Engineer: The target is large ribosomal subunit protein bL21 from Candidatus Coatesbacteria, possibly just one domain of it. The site spans several strands and neighboring loops, and the binder is a nanobody.

Target sequence: MKAIVEIGGTQHIVEIGQEIVINRVEVPVGDDVVCDRVLGIIEDGDKVKVGKPVIEKSKVVFEVAEHIRGPKVIAFKFKKRKDYHKKKGHRQDLTRLKVKDIKV

Starting nanobody: DVQLVESGGGLVQPGGSLRLSCAASGDIFSILLIGWYRQAPGKQRELVATIFSNGATYYADSVKGRFTISRDNAKNTVYLQMNSLRPEDTAVYYCNAILKTRSGKYGQYWGQGTLVTVSS

Predicted starting complex, target first:
Amino acid sequence: MKAIVEIGGTQHIVEIGQEIVINRVEVPVGDDVVCDRVLGIIEDGDKVKVGKPVIEKSKVVFEVAEHIRGPKVIAFKFKKRKDYHKKKGHRQDLTRLKVKDIKV
Amino acid sequence: DVQLVESGGGLVQPGGSLRLSCAASGDIFSILLIGWYRQAPGKQRELVATIFSNGATYYADSVKGRFTISRDNAKNTVYLQMNSLRPEDTAVYYCNAILKTRSGKYGQYWGQGTLVTVSS
Repeated sequence: MKAIVEIGGTQHIVEIGQEIVINRVEVPVGDDVVCDRVLGIIEDGDKVKVGKPVIEKSKVVFEVAEHIRGPKVIAFKFKKRKDYHKKKGHRQDLTRLKVKDIKV
Repeated sequence: DVQLVESGGGLVQPGGSLRLSCAASGDIFSILLIGWYRQAPGKQRELVATIFSNGATYYADSVKGRFTISRDNAKNTVYLQMNSLRPEDTAVYYCNAILKTRSGKYGQYWGQGTLVTVSS
């Protein structure tokens, strides 16, 4: 089961145990971040539910795994898109979150 | 491989209108949601409008009533009609989609962006 969430101003496809990186949130490492902006649920067998814009009473619980600075994870791989240069020369405070639970 | 290509950006006076297009192509089985983000200089990227596979739409409060998102499923194209434009709408506008590929994978894809400038 996967969820589509809006967190940190962007949308993510997540499943339990997956990690994402968003703009820094002021939550200590090990504490939870609850996201109630669940835009969709992708269940086994390709059963898909979408919101209007959110699915009521659904939540994704994240655990704060780490606070990091941008470009700590170096993407030295060549990308054929101009997006490769979007973040050049800028460092952002970021937070790595791990999906702890998806409540539907 | 999936590509999103934006077009329709440009320079417009306050109160004017623009229509952005985003053409989706490549290894696409179905689009769950597709829409528009924008990023002004020095600001975080923000969601502007989204259209869902069930036909539902979402608009940020700052654009509600002025912008209209629509979709042409036959062309895999989404449009953003932007009316009553204001200087604060100046940003790079990005198309974003969450979709299933023909191999069955769900993924998120971004376009390269199109610049919209609202200035006298």

Analyst: Every structure and binding change here comes from a computed prediction of the interface, not a measurement. Residues are numbered sequentially along each chain, without an antibody scheme. Each mutation is made in the nanobody and compared with the parent sequence, the best design so far.

Engineer: What does Lys100 to Met do in CDR3?

Analyst: It is predicted to leave affinity about the same. Methionine keeps a long side chain and drops the positive charge. Neither version has a reliable position on the target, so there are no contacts to compare, and the starting nanobody remains the parent sequence.

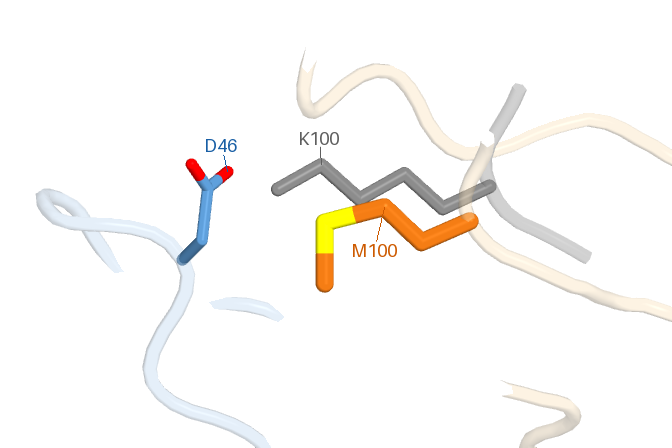
Lys100 to Met near target Asp46, with the old side chain gray, the new one orange and target residues blue. Each close-up shows one of several predicted models, with close polar atoms joined by dashes; a bond that most other predictions lack is treated as absent in the text.

Engineer: And Gln108 to Thr, further along that loop?

Analyst: The predicted effect is neutral. Threonine is shorter and branched but can still form hydrogen bonds. The nanobody's placement stays uncertain, and we keep Gln108.

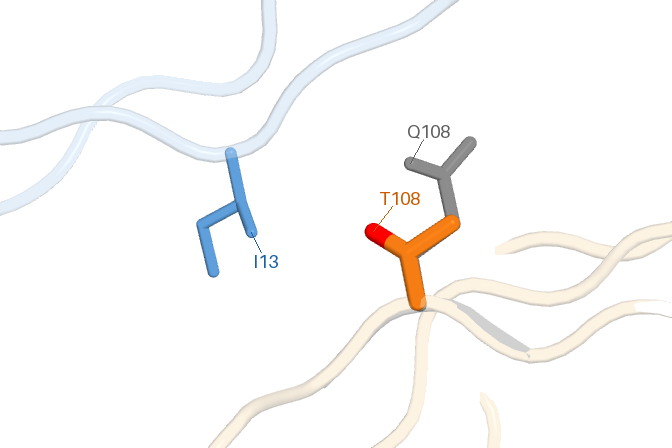
Gln108 to Thr near target Ile13, with the old binder laid onto the new pose.

Engineer: How does Tyr106 to Trp fare, also in CDR3?

Analyst: It scores about level with the parent sequence. A larger aromatic ring seems tolerated, but it doesn't settle how the proteins meet, so tyrosine stays.

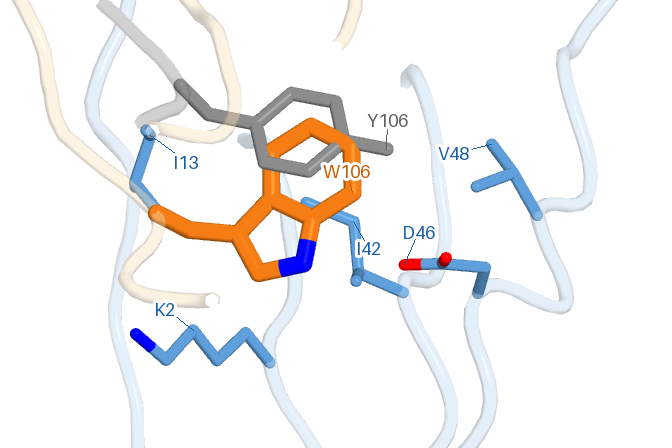
Tyr106 to Trp, with target Ile13, Ile42, Asp46 and Val48.

Engineer: In CDR2, what about Phe52 to Tyr?

Analyst: That is predicted to be harmless, with no gain. It adds a hydroxyl to the ring, but neither model is firm enough to assign that group a partner. Phe52 is retained.

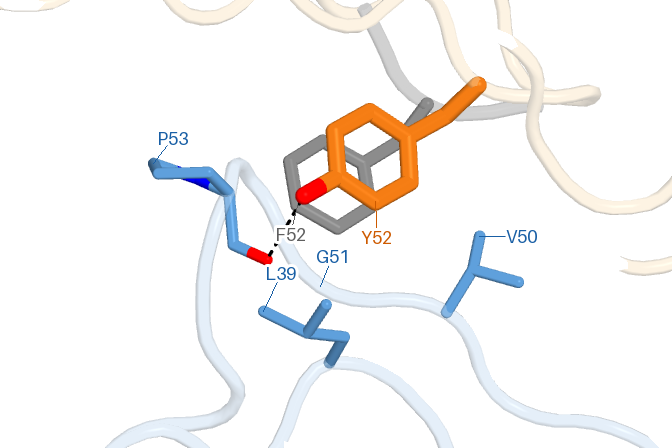
Phe52 to Tyr, with target Leu39, Val50, Gly51 and Pro53.

Engineer: Suppose we change Gln108 to Asp.

Analyst: This is predicted to destabilize the complex, so we drop it. Both placements are uncertain, and contacts can't explain the loss. Since threonine is tolerated here, the negative charge may be the trouble.

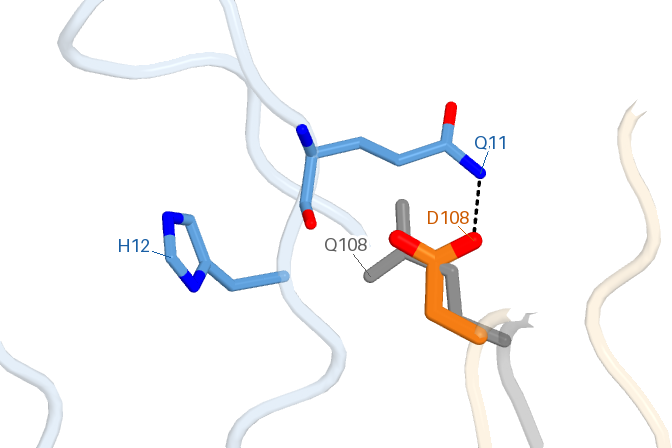
Gln108 to Asp, with target Gln11 and His12.

Engineer: What happens with Ile98 to Leu in CDR3?

Analyst: Affinity is expected to hold steady. The mutation moves a branch point while preserving size and nonpolar character. No dependable interface appears, and the parent sequence stands.

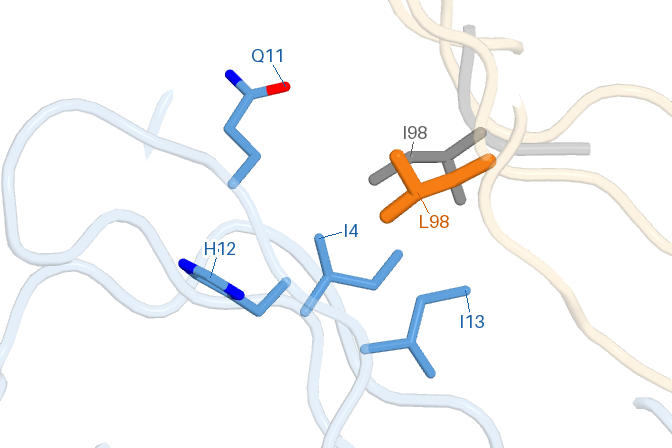
Ile98 to Leu, with target Ile4, Gln11, His12 and Ile13.

Engineer: What about Leu33 to Gly in CDR1?

Analyst: The predicted effect is negative, and leucine stays. Glycine removes the side chain and loosens the backbone. Either could matter, but without a trustworthy pose I can't identify a lost contact.

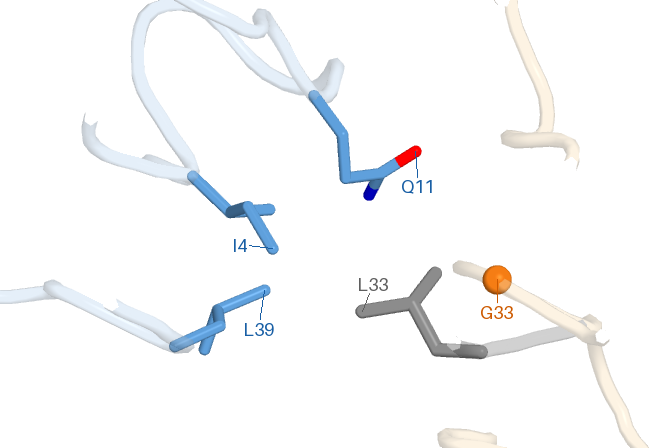
Leu33 to Gly, with target Ile4, Gln11 and Leu39.

Engineer: Back in CDR3, how does Tyr106 to Arg compare?

Analyst: It scores below the parent sequence and is discarded. Arginine replaces an aromatic ring with a flexible, charged chain. Given the tolerance for tryptophan, I infer a preference for a ring, though neither design offers firm contacts to confirm it.

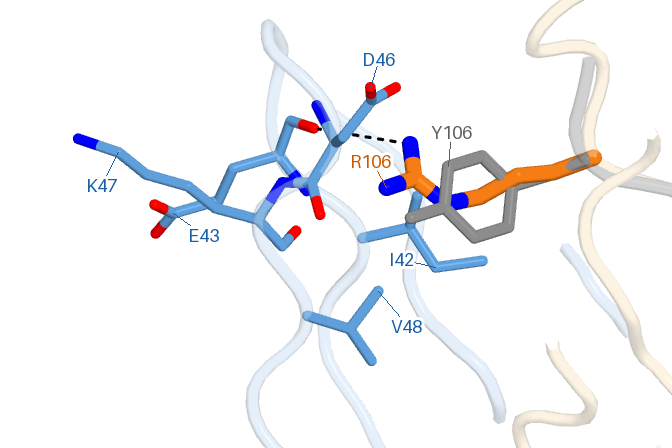
Tyr106 to Arg near target Ile42, Asp46 and Val48, with the old binder laid onto the new pose.

Engineer: And its neighbor, Gly107 to Asn?

Analyst: No real change in stability is predicted. The loop apparently accepts a small polar side chain in place of glycine, but the binding arrangement remains unresolved. We keep Gly107.

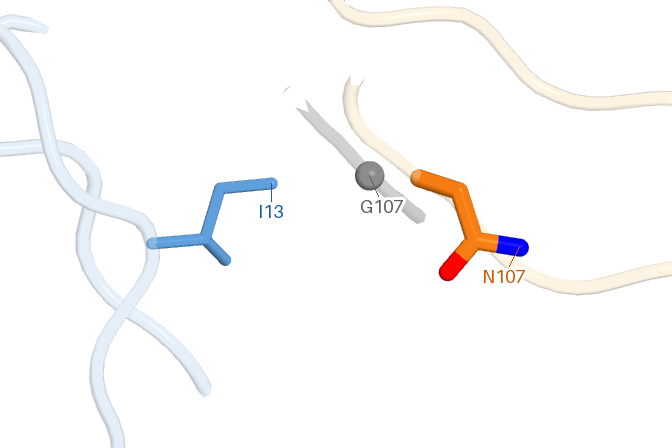
Gly107 to Asn, with target Ile13.

Engineer: What does Tyr58 to Leu do in CDR2?

Analyst: It scores about the same as the parent sequence. This design does have a credible pose, unlike its parent, with Leu58 resting against target Pro53. Leucine suits proline's nonpolar ring, but the contact brings no clear predicted advantage, so the mutation isn't carried forward.

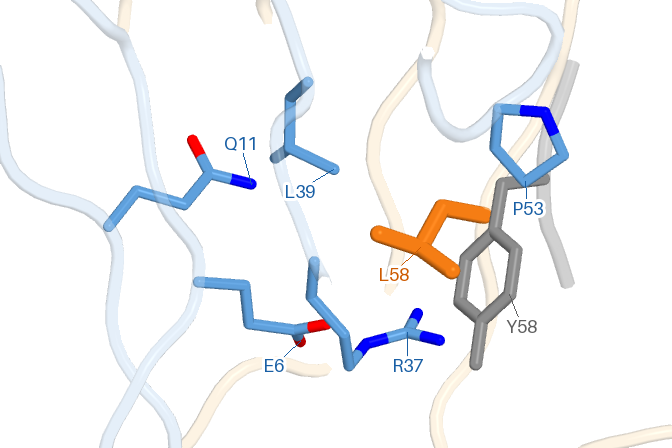
Tyr58 to Leu, with target Glu6, Gln11, Arg37, Leu39 and Pro53.

Engineer: How about Gly107 to Asp?

Analyst: It is predicted to be neither helpful nor harmful, and glycine stays. The pose is uncertain before and after. Aspartate's predicted cost at neighboring position 108 therefore seems local, rather than a penalty on any negative charge in CDR3.

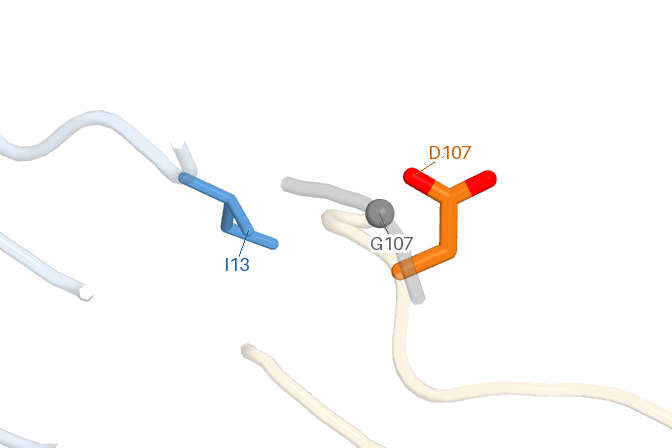
Gly107 to Asp, with target Ile13.

Engineer: What if we change Phe52 to Lys?

Analyst: The predicted effect is negligible, even though a charged chain replaces a nonpolar ring. With neither design reliably docked, that says little about what this position needs in a formed interface. The parent sequence is unchanged.

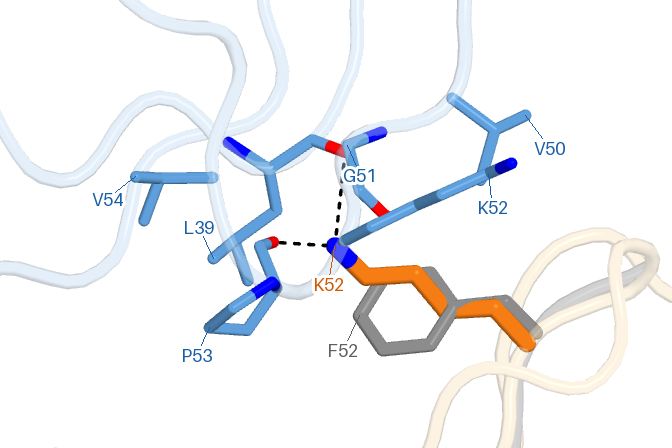
Phe52 to Lys, with target Leu39, Val50, Lys52 and Pro53.

Engineer: At the base of CDR3, what about Asn96 to Ile?

Analyst: That is expected to reduce affinity, so Asn96 stays. Exchanging a polar amide for a branched hydrocarbon might disturb the loop's footing, but no reliable contacts account for the result.

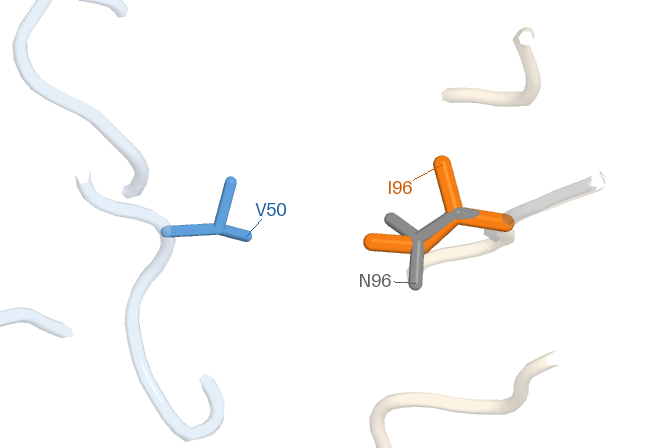
Asn96 to Ile near target Val50, with the old binder laid onto the new pose.

Engineer: And Leu32 to Ile in CDR1?

Analyst: Predicted stability is essentially unchanged. The residues are nonpolar isomers, and neither gives the nanobody a definite seat on the target. We keep leucine.

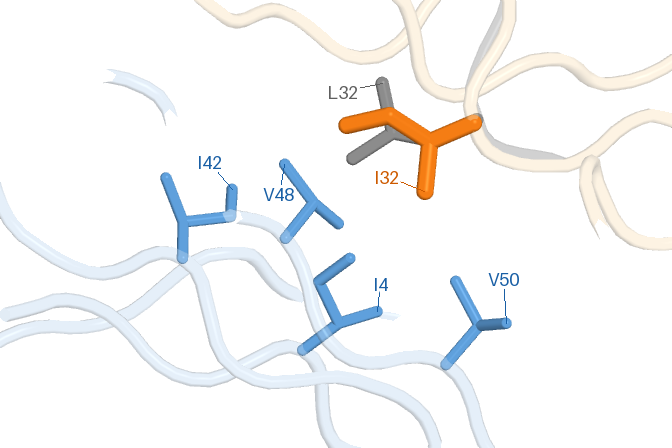
Leu32 to Ile, with target Ile4, Ile42, Val48 and Val50.

Engineer: How does Ser53 to Leu in CDR2 come out?

Analyst: It scores alongside the parent sequence. The extra nonpolar bulk finds no partner we can trust, as the orientation is still in doubt. Serine remains.

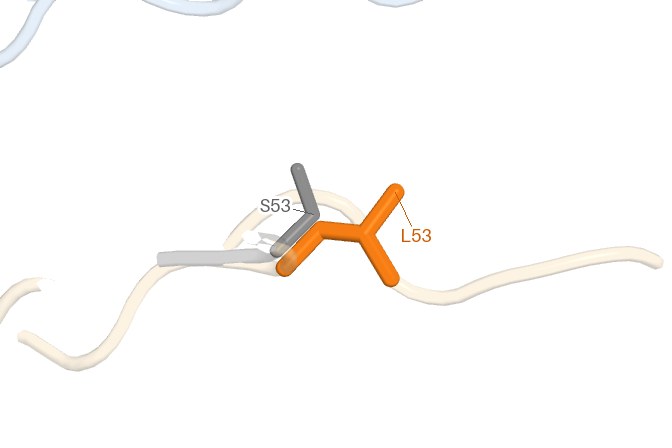
Ser53 to Leu, with the old binder laid onto the new pose and no target residue close enough to draw.

Engineer: What about Leu33 to Asp?

Analyst: It is predicted to be harmful and is set aside. Again there are no dependable contacts. Glycine and aspartate both remove leucine's nonpolar bulk and both score lower, which suggests that this bulk matters.

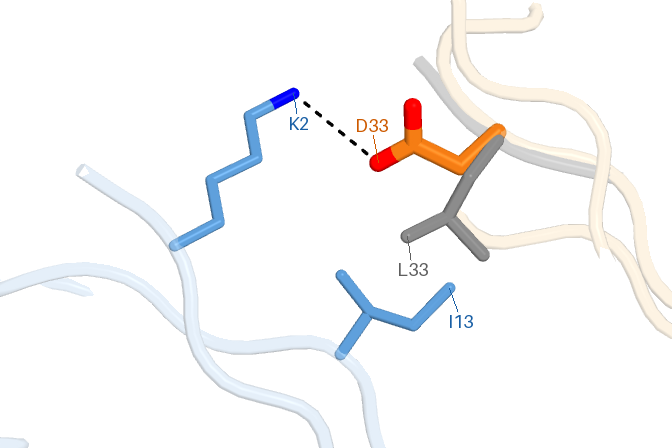
Leu33 to Asp near target Lys2 and Ile13, with the old binder laid onto the new pose.

Engineer: What does Gly35 to Thr do, at the end of CDR1?

Analyst: It is predicted to stabilize the complex, and this design becomes the parent sequence. The glycine version has no settled pose, whereas Thr35 lies against target Gln11 and hydrogen-bonds to it. Threonine offers a hydroxyl for the bond and a methyl group for close packing, which plausibly helps anchor the nanobody.

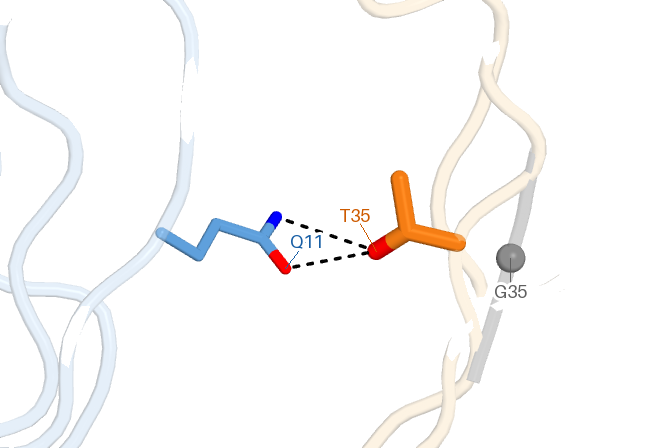
Gly35 to Thr, with target Gln11.

Engineer: With Thr35 in place, how does Tyr106 to Leu fare?

Analyst: It is expected to reduce affinity sharply, so we keep tyrosine. In the parent sequence, Tyr106 covers target Ile42 and Val48, and with leucine the whole pose becomes unreliable. Nonpolar character alone seems insufficient. A broad aromatic face may be needed to span that patch, which also fits the tryptophan and arginine results in the starting nanobody.

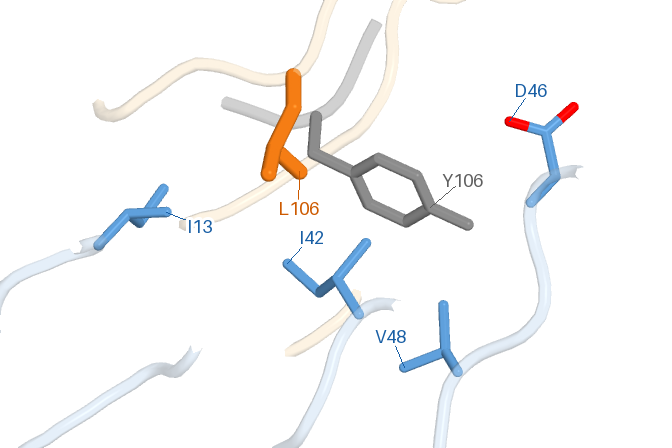
Tyr106 to Leu, with target Ile13, Ile42, Asp46 and Val48.

Engineer: And Tyr58 to Gln on the same parent sequence?

Analyst: It scores far above the parent sequence and is kept. Tyr58 sits against target Pro53, and Gln58 preserves that contact while adding hydrogen bonds to target Glu6 and Arg37. Its amide can both donate to a carboxylate and accept from arginine. Elsewhere, nanobody Leu33 now meets target Leu39, and nanobody Asn54 meets target Lys52.

I infer that the polar bonds seat the nanobody better. Leucine at position 58 touches the proline without such bonds or a predicted gain, although that design also lacks Thr35.

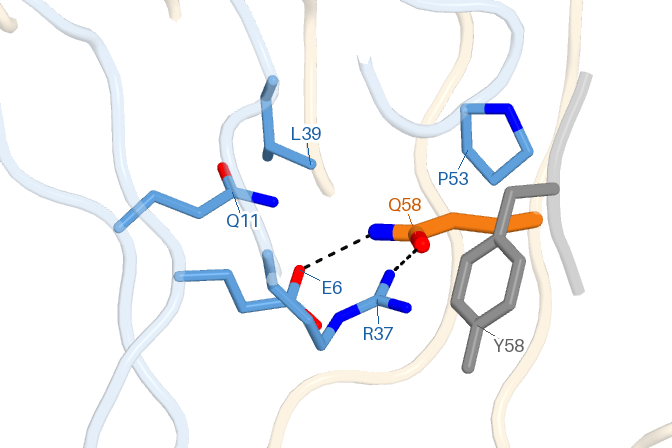
Tyr58 to Gln, with target Glu6, Gln11, Arg37, Leu39 and Pro53.

Engineer: Which design is best overall?

Analyst: The one combining Gly35 to Thr with Tyr58 to Gln. It scores far above the starting nanobody, and its interface is predicted with confidence.

Final nanobody: DVQLVESGGGLVQPGGSLRLSCAASGDIFSILLITWYRQAPGKQRELVATIFSNGATQYADSVKGRFTISRDNAKNTVYLQMNSLRPEDTAVYYCNAILKTRSGKYGQYWGQGTLVTVSS

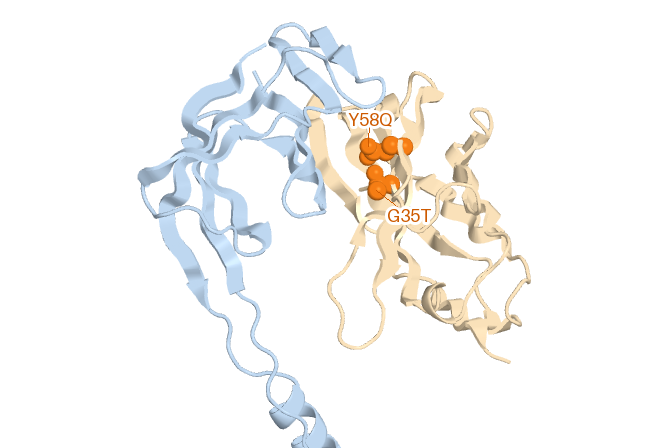
The final complex, with the target pale blue, the binder pale orange and side chains that differ from the start as orange spheres.

Engineer: So what does this target want from a binder?

Analyst: The predictions favor well-placed polar groups beside nonpolar packing. Target Gln11 is a hub: nanobody Thr35 and Thr50 hydrogen-bond to it, Tyr37 and Gln108 bond to its backbone, and Leu47 lies against it. A small hydroxyl-bearing residue suits nanobody position 35, while position 58 favors an amide that reaches target Glu6 and Arg37.

For packing, the predictions favor an aromatic ring at nanobody position 106, over target Ile42 and Val48, and nonpolar bulk at position 33, against target Leu39. Nanobody Leu32 joins the Ile42 and Val48 patch, Phe52 touches target Leu39 and Pro53, and Ile98 meets target Ile4 and Ile13. Nanobody Lys100 adds a salt bridge to target Asp46. Neutral mutations at these four positions come from designs without a settled pose, so that tolerance may not carry over.

In the nanobody, the predictions argue against glycine or aspartate at 33, isoleucine at 96, aspartate at 108, and arginine or leucine at 106.